A valine on a helix of the target, a small CPxCG-related zinc finger protein, lay where all three binding loops of the starting nanobody met. Every structure and outcome described here was computed, and none was measured in an experiment.

Target sequence: MSDHEELTTCEGCSKPIHNGDRYHRGGDVDLCEECAPDYLDLLVTPNSFTDADGGPLTAETAQAIFDEHIAAGGSAEDKMVSKP

Starting nanobody: QVQLQESGGGLVQAGGSLRLSCAASGGTSSIILIGWFRQAPGKEREFVAASNWSTDFTYYADSVRGRFTISRDNAKNTVYLEMNSLKPEDTAVYYCAAIGGGRGNLRNDRFYNFWGQGTQVTVSS

This is the structural model for those sequences.
């Protein structure tokens, strides 16, 4: 698969997402980096996200995920996207 | 179906204050987040402020932080935007908007499912 091959389409803006791009995949949607939620969005609406069992994320678990991200040197504005 | 109705817009001098209201009706138990966008003539609609429907979590666009305050009265299903230290640059149609589900960048208007008709705010110099 080439790095410029279209992989999917962003559900938010309809722009193509290419192989090798960082993007958010989850909750039956693909979102480009621009449309992807950040770690602040995680804290604002935890129940829009799901745990490993498919249930809505609790505020406590969302805060733990956020804190781990900050401890690893990240920022609240970082997008929740998959590694390339 | 959630319905949103804005009120409280008007003309105010720079440095003044104004309070907008947004009354929600219909299936309001489905609302996750509610807030405000604005659109000035010739500009794209931009995020202003939002509040989680069930908690006290709020957040603001940088351009209004410290000047605007979002609050809600759950007994009345109403959200308020208190606007202080108003500037001519705040002149816009202000829209109430709500999210009932889904995920994304919650400062992007495309993720909001329900919209009011807008109320005009004009700040004169």
């Amino acid at each position: 698969m080439s790095d410029h091959e279209e992989l999917t389409t962003c559900e938010g803006c309809s722009k193509p997402i290419h192989n090798g791009d960082r993007y958010h995949r989850g909750g039956d949607v693909d979102l480009c980096e621009e449309c992807a939620p950040d770690y602040l969005d995680l804290l604002v609406t935890p129940n829009s996200f799901t745990d490993a069992d498919g249930g809505p994320l609790t505020a406590e678990t969302a805060q733990a995920i956020f804190d781990e991200h900050i401890a690893a040197g990240g920022s609240a504005e970082d997008k929740m996207v998959s590694k390339p | 179906q959630v319905q949103l109705q804005e009120s409280g817009g008007g003309l105010v001098q720079a440095g003044g204050s104004l309070r907008l209201s947004c009354a929600a009706s219909g299936g309001t138990s489905s609302i996750i987040l509610i807030g405000w966008f604005r659109q000035a003539p010739g500009k794209e609609r931009e995020f202003v402020a939002a509040s989680n429907w069930s908690t006290d979590f709020t957040y603001y666009a940088d351009s209004v932080r410290g000047r605007f305050t979002i609050s809600r009265d759950n007994a009345k299903n109403t959200v308020y935007l208190e606007m202080n230290s108003l500037k001519p640059e705040d002149t816009a149609v202000y829209y109430c908007a709500a999210i009932g589900g889904g995920r994304g960048n919650l400062r992007n208007d495309r993720f909001y499912n329900f919209w009011g008709q807008g109320t005009q705010v004009t700040v004169s110099s």

Residues are numbered sequentially along each chain, with no antibody numbering scheme. The valine was Val44, and the nanobody's CDR1 and CDR2 gathered around it and its neighbours Leu40, Leu43 and Thr45. CDR3 covered more ground, reaching the target's acidic Asp38 and Asp41, a strand surface around His24, and the loop at Gly12 and Cys13. All substitutions were in the nanobody.

The first trial, F57V, gave a better predicted binder than the starting design. In CDR2, Phe57 had rested against the target's Leu43 and Val44, whereas the smaller valine kept only Val44. Nearby, the binder's Tyr59 gained a hydrogen bond to the target's Asp41. A compact hydrophobic side chain may have let the loop settle more comfortably against the helix. Val57 was carried forward.

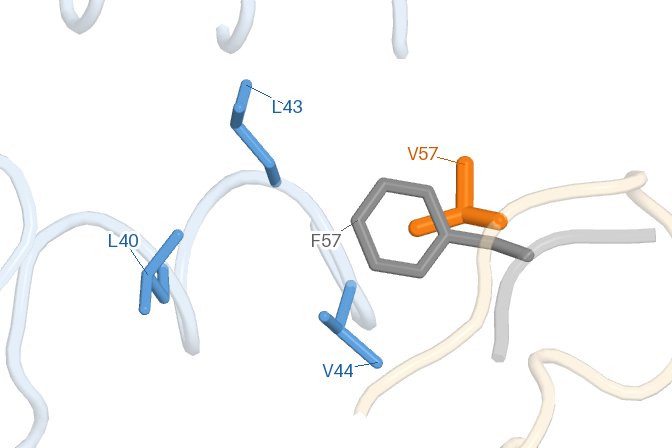
F57V beside the target's Leu40, Leu43 and Val44, with the old side chain gray, the new one orange and target residues blue. Throughout, dashed lines are the polar contacts of just the one model drawn; only those that persist from model to model count as bonds in the text.

Trial 2 tried R103S+G104S in CDR3 and ranked about level with the best design so far. Arg103 had lain across the target's His24, Gly26, Ser48 and Phe49. Serine gave up much of that surface but still hydrogen-bonded to His24 and the Ser48 backbone, while Ser104, like the glycine before it, only grazed the target. Other contacts shifted in both directions. Evidently a small polar residue could serve at 103, at least in this pairing, but the pair was not kept.

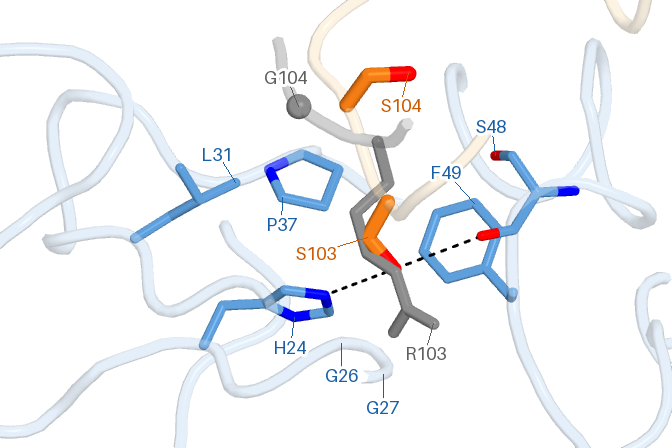
R103S+G104S with the target's His24, Gly26, Pro37, Ser48 and Phe49.

I32L+N105S, in trial 3, left the predicted binding essentially unchanged. In CDR1, leucine leaned on the target's Ser48, where isoleucine had touched Thr45. Ser105 lacked the backbone hydrogen bond that Asn105 had made with the target's Cys35, and the binder's Tyr59 and Gly102 lost hydrogen bonds too. These losses carried no evident cost, and neither substitution was adopted.

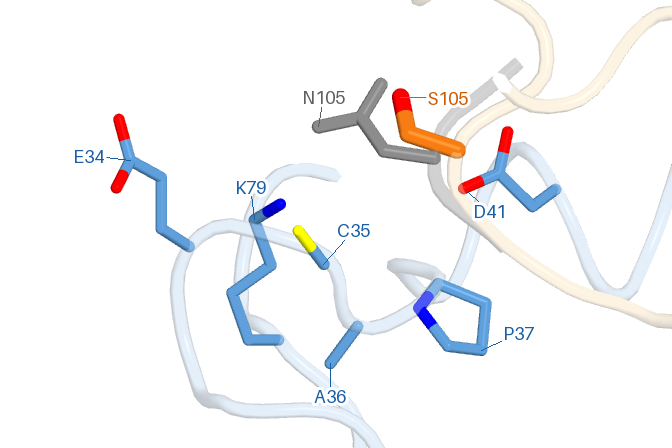
N105S near the target's Cys35, Ala36, Pro37 and Lys79.

With G104K in trial 4, the nanobody was less likely to bind, by the model. Gly104 had sat lightly over the target's Leu31, Cys35, Ala36, Pro37 and Asp41. Lysine made fuller contact, with Pro37, Ser48 and Phe49, but the neighbouring Arg103 lost its hydrogen bonds to His24 and the Ser48 backbone. Since serine had been tolerated here, the likely trouble was length: the lysine seemed to intrude on surface that its neighbour had been using.

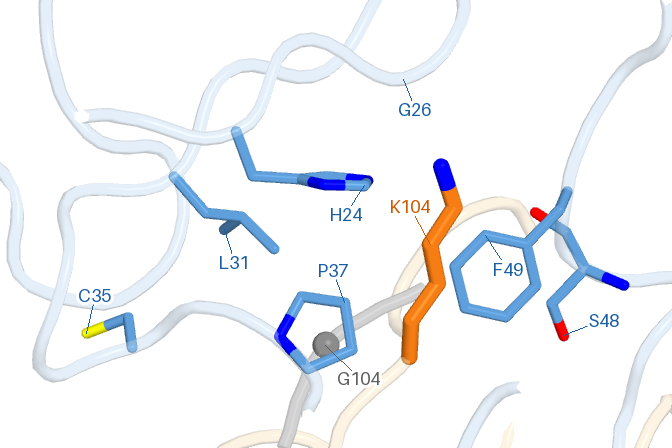
G104K among the target's Leu31, Cys35, Pro37, Ser48 and Phe49.

Trial 5, L33P+N105D, ranked far lower, and the model could not place the nanobody reliably. Leu33 had touched the target's Thr45, and Asn105 had bonded to the Cys35 backbone. Proline removes a backbone hydrogen-bond donor and could have distorted the end of CDR1, while aspartate brought negative charge toward an acidic part of the target. Either could have been responsible.

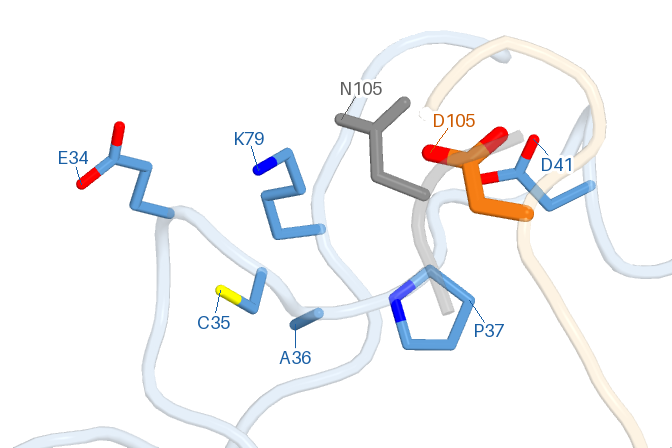
N105D, laid onto the earlier design's pose, near the target's Glu34, Cys35, Asp41 and Lys79.

Trial 6 took N105S alone, and the ranking held steady. This time serine retained the bond to the target's Cys35, which runs from backbone to backbone and does not require an asparagine side chain. Hydrogen bonds from the binder's Tyr59, Gly102 and Arg110 dropped away without apparent penalty. Asn105 stayed.

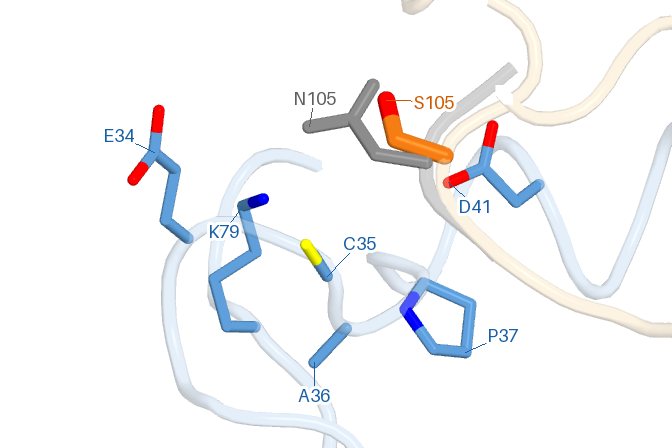
N105S alongside the target's Cys35, Ala36 and Pro37.

R103Y+R107N made a much poorer predicted binder in trial 7, with no dependable placement on the target. The pair replaced both the arginine that reached the target's His24 and the one that formed a salt bridge with Asp38. Losing two positive charges against an acidic protein was a plausible cause, as was fitting a rigid ring at 103, but their effects could not be separated.

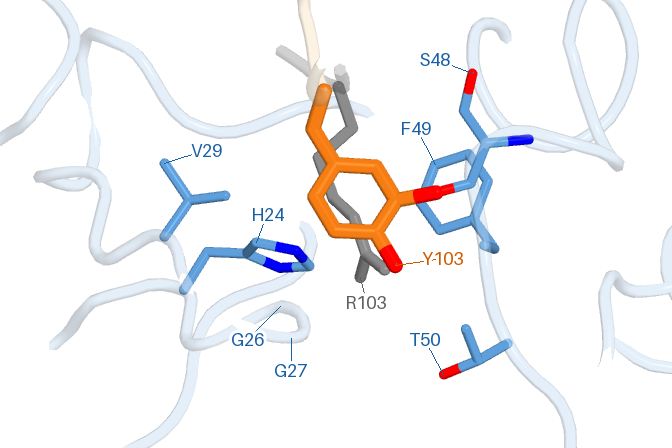
R103Y with the target's His24, Gly26, Val29, Ser48 and Phe49.

In trial 8, S54D+I99T ranked higher than the best design so far. Neither position 54 in CDR2 nor position 99 at the base of CDR3 held a steady contact with the target, before or after. The binder's Tyr59 even lost its contacts with Asp41 and Val44, and Asn105 its backbone bond to Cys35. The contacts did not explain the gain, though an effect on loop shape was possible. Both substitutions were carried forward, joining Val57.

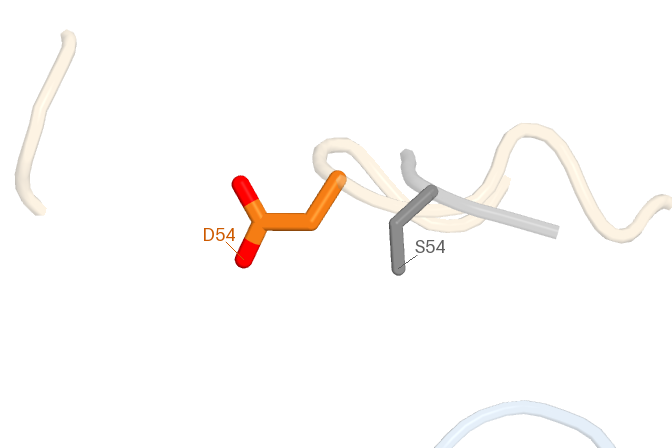
S54D, with no target residue close enough to be drawn.

Trial 9 introduced G104E+N105F, and the model judged the nanobody far less likely to bind, finding no convincing arrangement of the complex. In the parent design, Gly104 lay close to the target's Pro37 and Asp41, and Asn105 hydrogen-bonded to Asp38. Glutamate would have added bulk and like charge there, and a phenylalanine side chain could not have made that hydrogen bond. Crowding of this stretch of CDR3 was a reasonable inference, without singling out either substitution.

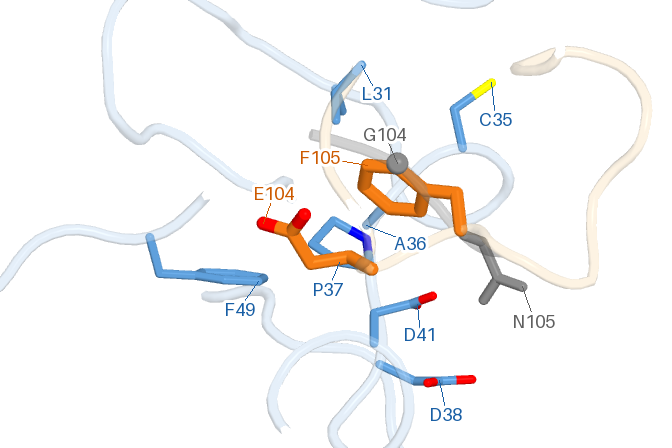
G104E+N105F, laid onto the earlier design's pose, near the target's Cys35, Pro37, Asp38 and Asp41.

The single substitution N52Y, in trial 10, ranked far lower and left the binding position uncertain. Asn52 in CDR2 had hydrogen-bonded to the backbone of the target's Val44. A short amide suits such a close approach to a helix. Tyrosine carries its hydroxyl much farther out, so it probably could neither reproduce the bond nor fit the space.

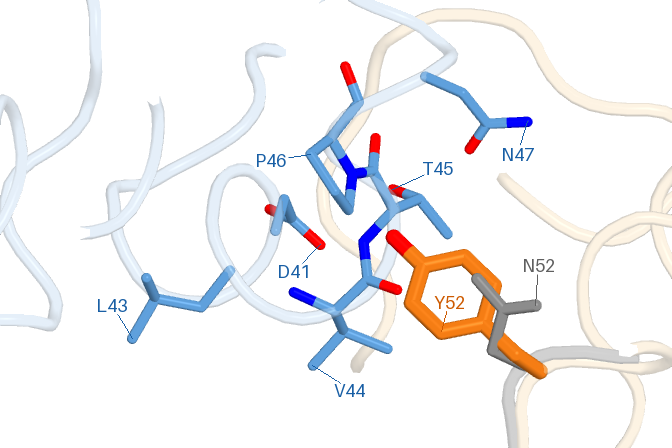
N52Y, laid onto the earlier design's pose, beside the target's Leu43, Val44, Thr45 and Asn47.

Trial 11 combined L33A+T58A and produced a better predicted binder. Leu33 had pressed against the target's Thr45, whereas alanine merely brushed Val44 and Thr45. Ala58 came lightly against Val44, where threonine had made no steady contact. The gains appeared around them: the binder's Asn52 now nestled against Val44, Val57 reached Leu43, and Tyr59 recovered its hydrogen bond to Asp41. Trimming side chains may have let CDR2 sit closer to the helix, although neither alanine was tested alone. Both were carried forward.

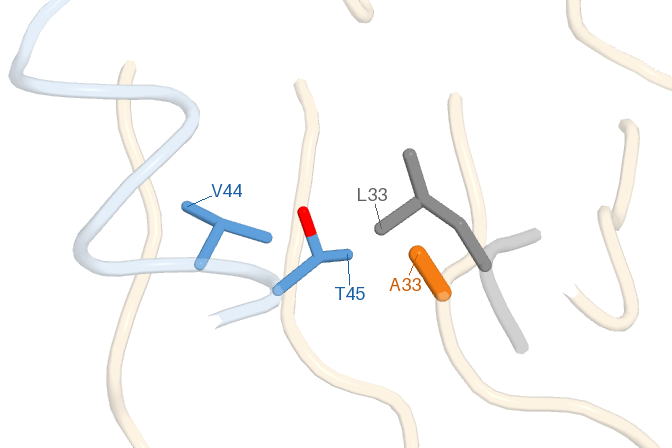
L33A next to the target's Val44 and Thr45.

L106Q, in trial 12, made binding much less likely, by the model. Leu106 in CDR3 had lain against the target's Asp41, Val44 and Thr45. Glutamine preserved the backbone hydrogen bond to Asp41 and still touched Asp41 and Thr45, but it lost Val44, as did the binder's Asn52. The two side chains are similar in size, which suggested that a nonpolar surface against the valine was what mattered.

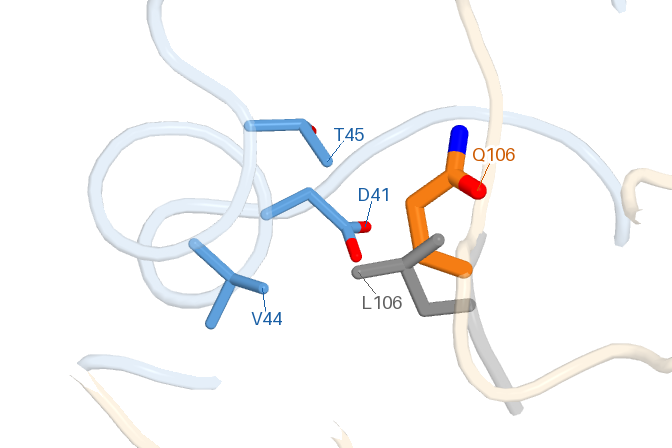
L106Q facing the target's Asp41, Val44 and Thr45.

Trial 13, G100S+N105S, was neither a better nor a poorer predicted binder. Position 100 in CDR3 made no steady target contact with either residue. Ser105 kept the backbone bond to the target's Cys35 but lacked asparagine's bond to the Ala36 backbone, and Arg103 lost its bond to the Gly26 backbone. Both lost bonds seemed dispensable, and the best design so far stood.

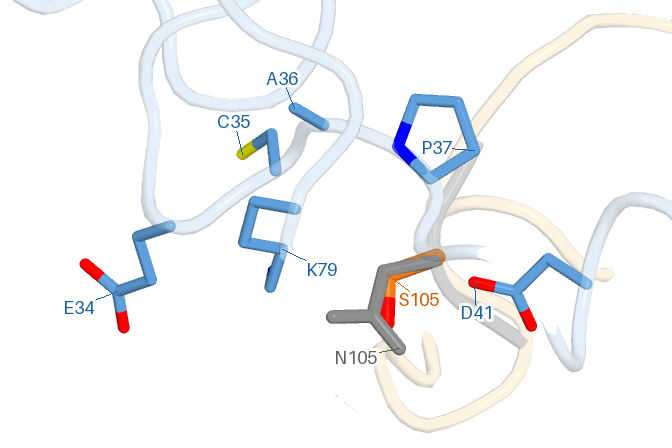
N105S close to the target's Cys35, Ala36 and Asp41.

G100S+D109P, in trial 14, also ranked about the same. Both CDR3 positions stayed clear of the target, and the binder's Arg110 gained a hydrogen bond to the Gly12 backbone with no evident benefit. The loop apparently accommodated even a proline at 109. The pair was set aside.

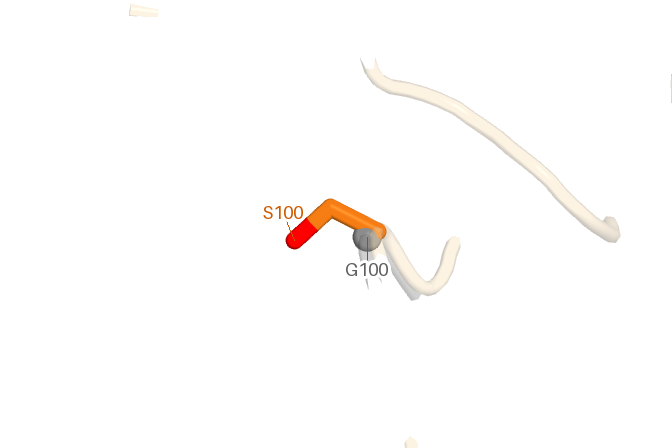
G100S, with no target residue near enough to be shown.

Trial 15 paired Y59L+N105S and ranked lower. Tyr59 had touched the target's Leu40, Asp41 and Val44 and hydrogen-bonded to Asp41. Leucine retained the two hydrophobic partners but lost Asp41 altogether, while Ser105 again held the Cys35 backbone. Because N105S had been neutral before, Y59L was the likelier cause. The hydrogen bond alone was probably not the whole explanation, since earlier designs had lost it without harm, and the shape of the ring may have counted too.

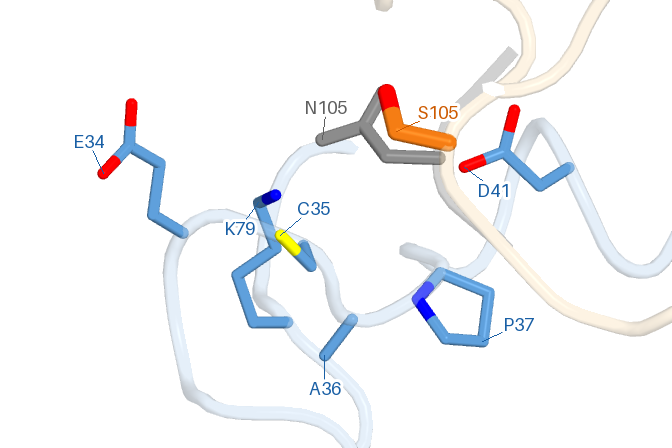
N105S with the target's Glu34, Cys35, Ala36 and Asp41.

In trial 16, Y59W gave a far poorer predicted binder. Like leucine, tryptophan touched the target's Leu40 and Val44 but not Asp41. Across the interface, the binder's Gly102 lost its hydrogen bond to Ser48 and Arg103 its bond to the Gly26 backbone, hinting that the larger ring had shifted the fit. Being aromatic was not enough: tyrosine seemed to have the right dimensions to span both the hydrophobic patch and the aspartate.

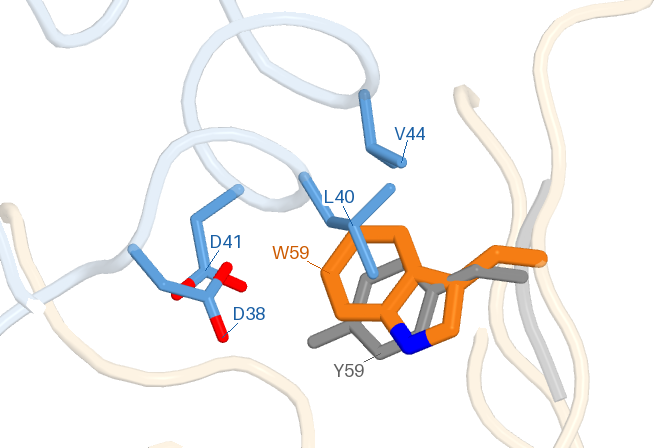
Y59W beside the target's Asp38, Leu40, Asp41 and Val44.

N105R+R110S ranked far lower in trial 17. Arg105 formed a salt bridge with the target's Asp38, but it lost the hydrogen bonds to the Cys35 and Ala36 backbone and put its positive charge near Lys79. Ser110 no longer reached Gly12 and Cys13, against which the arginine had rested. The new salt bridge evidently did not compensate, though it was unclear which substitution cost more.

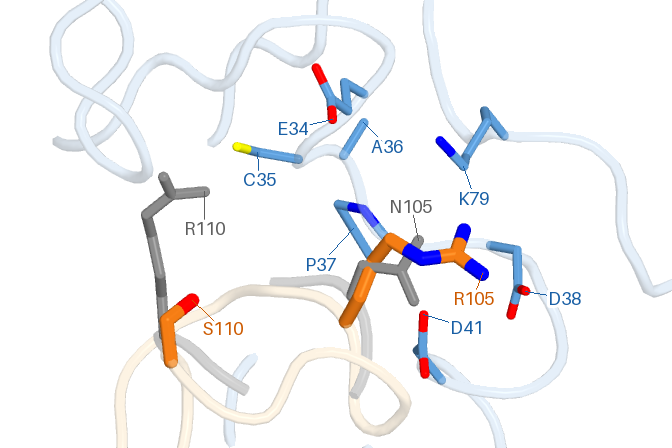
N105R+R110S with the target's Cys35, Ala36, Asp38 and Lys79.

With R103E in trial 18, the model found binding far less likely. Arg103 had stretched over the target's His24, Gly26, Val29, Pro37 and Phe49, bonding to His24 and the backbone of Gly26 and Ser48. Glutamate kept the His24 bond and found new ones to Gly27 and Thr50, but it lost the Ser48 backbone, and the binder's Gly102 and Asn105 lost their backbone bonds to Ser48 and Cys35. Given that neutral serine had been tolerated, negative charge on this acidic target was a likelier problem than the absence of arginine itself.

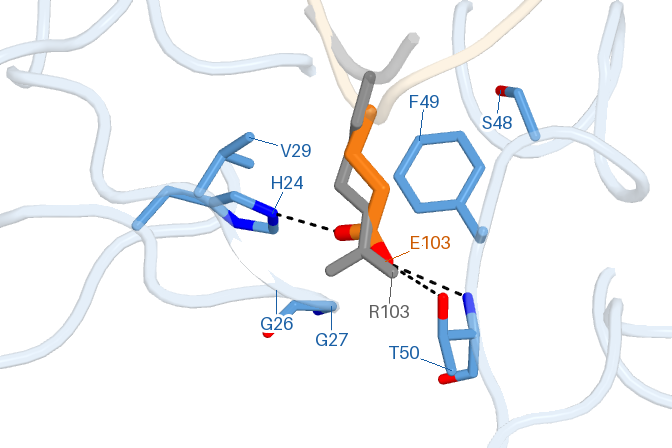
R103E among the target's His24, Gly26, Gly27, Phe49 and Thr50.

Trial 19, R103Y+N105L, was a much poorer predicted binder. Tyr103 bonded to the target's His24 and made broad contact, including Val29, Leu31 and Phe49, yet it lacked arginine's bonds to the Gly26 and Ser48 backbone. Leu105 held the Cys35 backbone and touched Lys79 but lost the bond to Ala36, and Gly102 let go of Ser48. Added hydrophobic surface seemed a poor exchange for these polar contacts, although neither substitution was isolated.

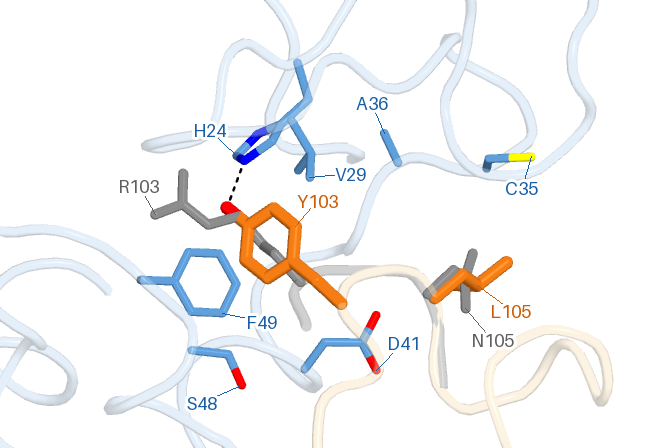
R103Y+N105L with the target's His24, Val29, Cys35, Ser48 and Phe49.

The best design overall came from trial 11 and carried L33A+S54D+F57V+T58A+I99T. It ranked far higher than the starting nanobody, and its interface was predicted with confidence.

Final nanobody: QVQLQESGGGLVQAGGSLRLSCAASGGTSSIIAIGWFRQAPGKEREFVAASNWDTDVAYYADSVRGRFTISRDNAKNTVYLEMNSLKPEDTAVYYCAATGGGRGNLRNDRFYNFWGQGTQVTVSS

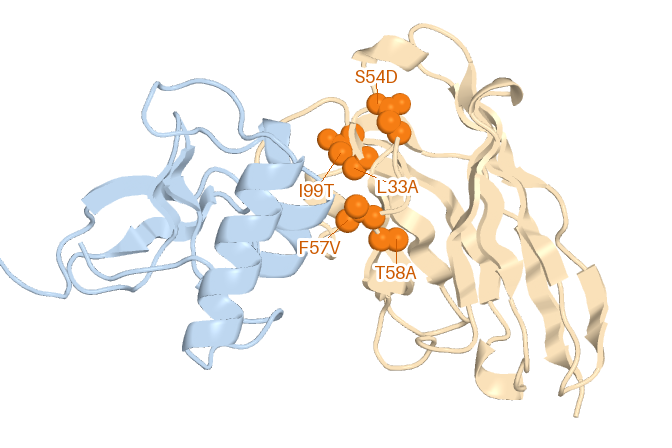
The whole final complex, with the target pale blue, the binder pale orange and the side chains that differ from the start as orange spheres.

For this target, the predictions favored a close fit around the helix bearing Val44. On the binder, that meant hydrophobic Leu106 against Val44, the short amide of Asn52 at its backbone, compact Val57 beside Leu43, and Tyr59 spanning Leu40, Asp41 and Val44. Alanines at 33 and 58 helped as a pair, as did Asp54 and Thr99 away from the contact surface.

Along the rest of CDR3, the predictions favored a residue at 103 able to bond to both His24 and the Ser48 backbone, as arginine and serine did, followed by glycine or serine at 104 and asparagine or serine at 105. Arg107 at the target's Asp38 and Arg110 at Gly12 and Cys13 looked worth retaining, though each was replaced only in a pair. The predictions disfavored glutamine at 106, glutamate at 103, lysine at 104, a large ring at 52, and leucine or tryptophan at 59. They also went against every pair containing tyrosine at 103 or a bulky or charged residue at 105. Making room around the helix tended to be rewarded, while adding bulk at the interface was not.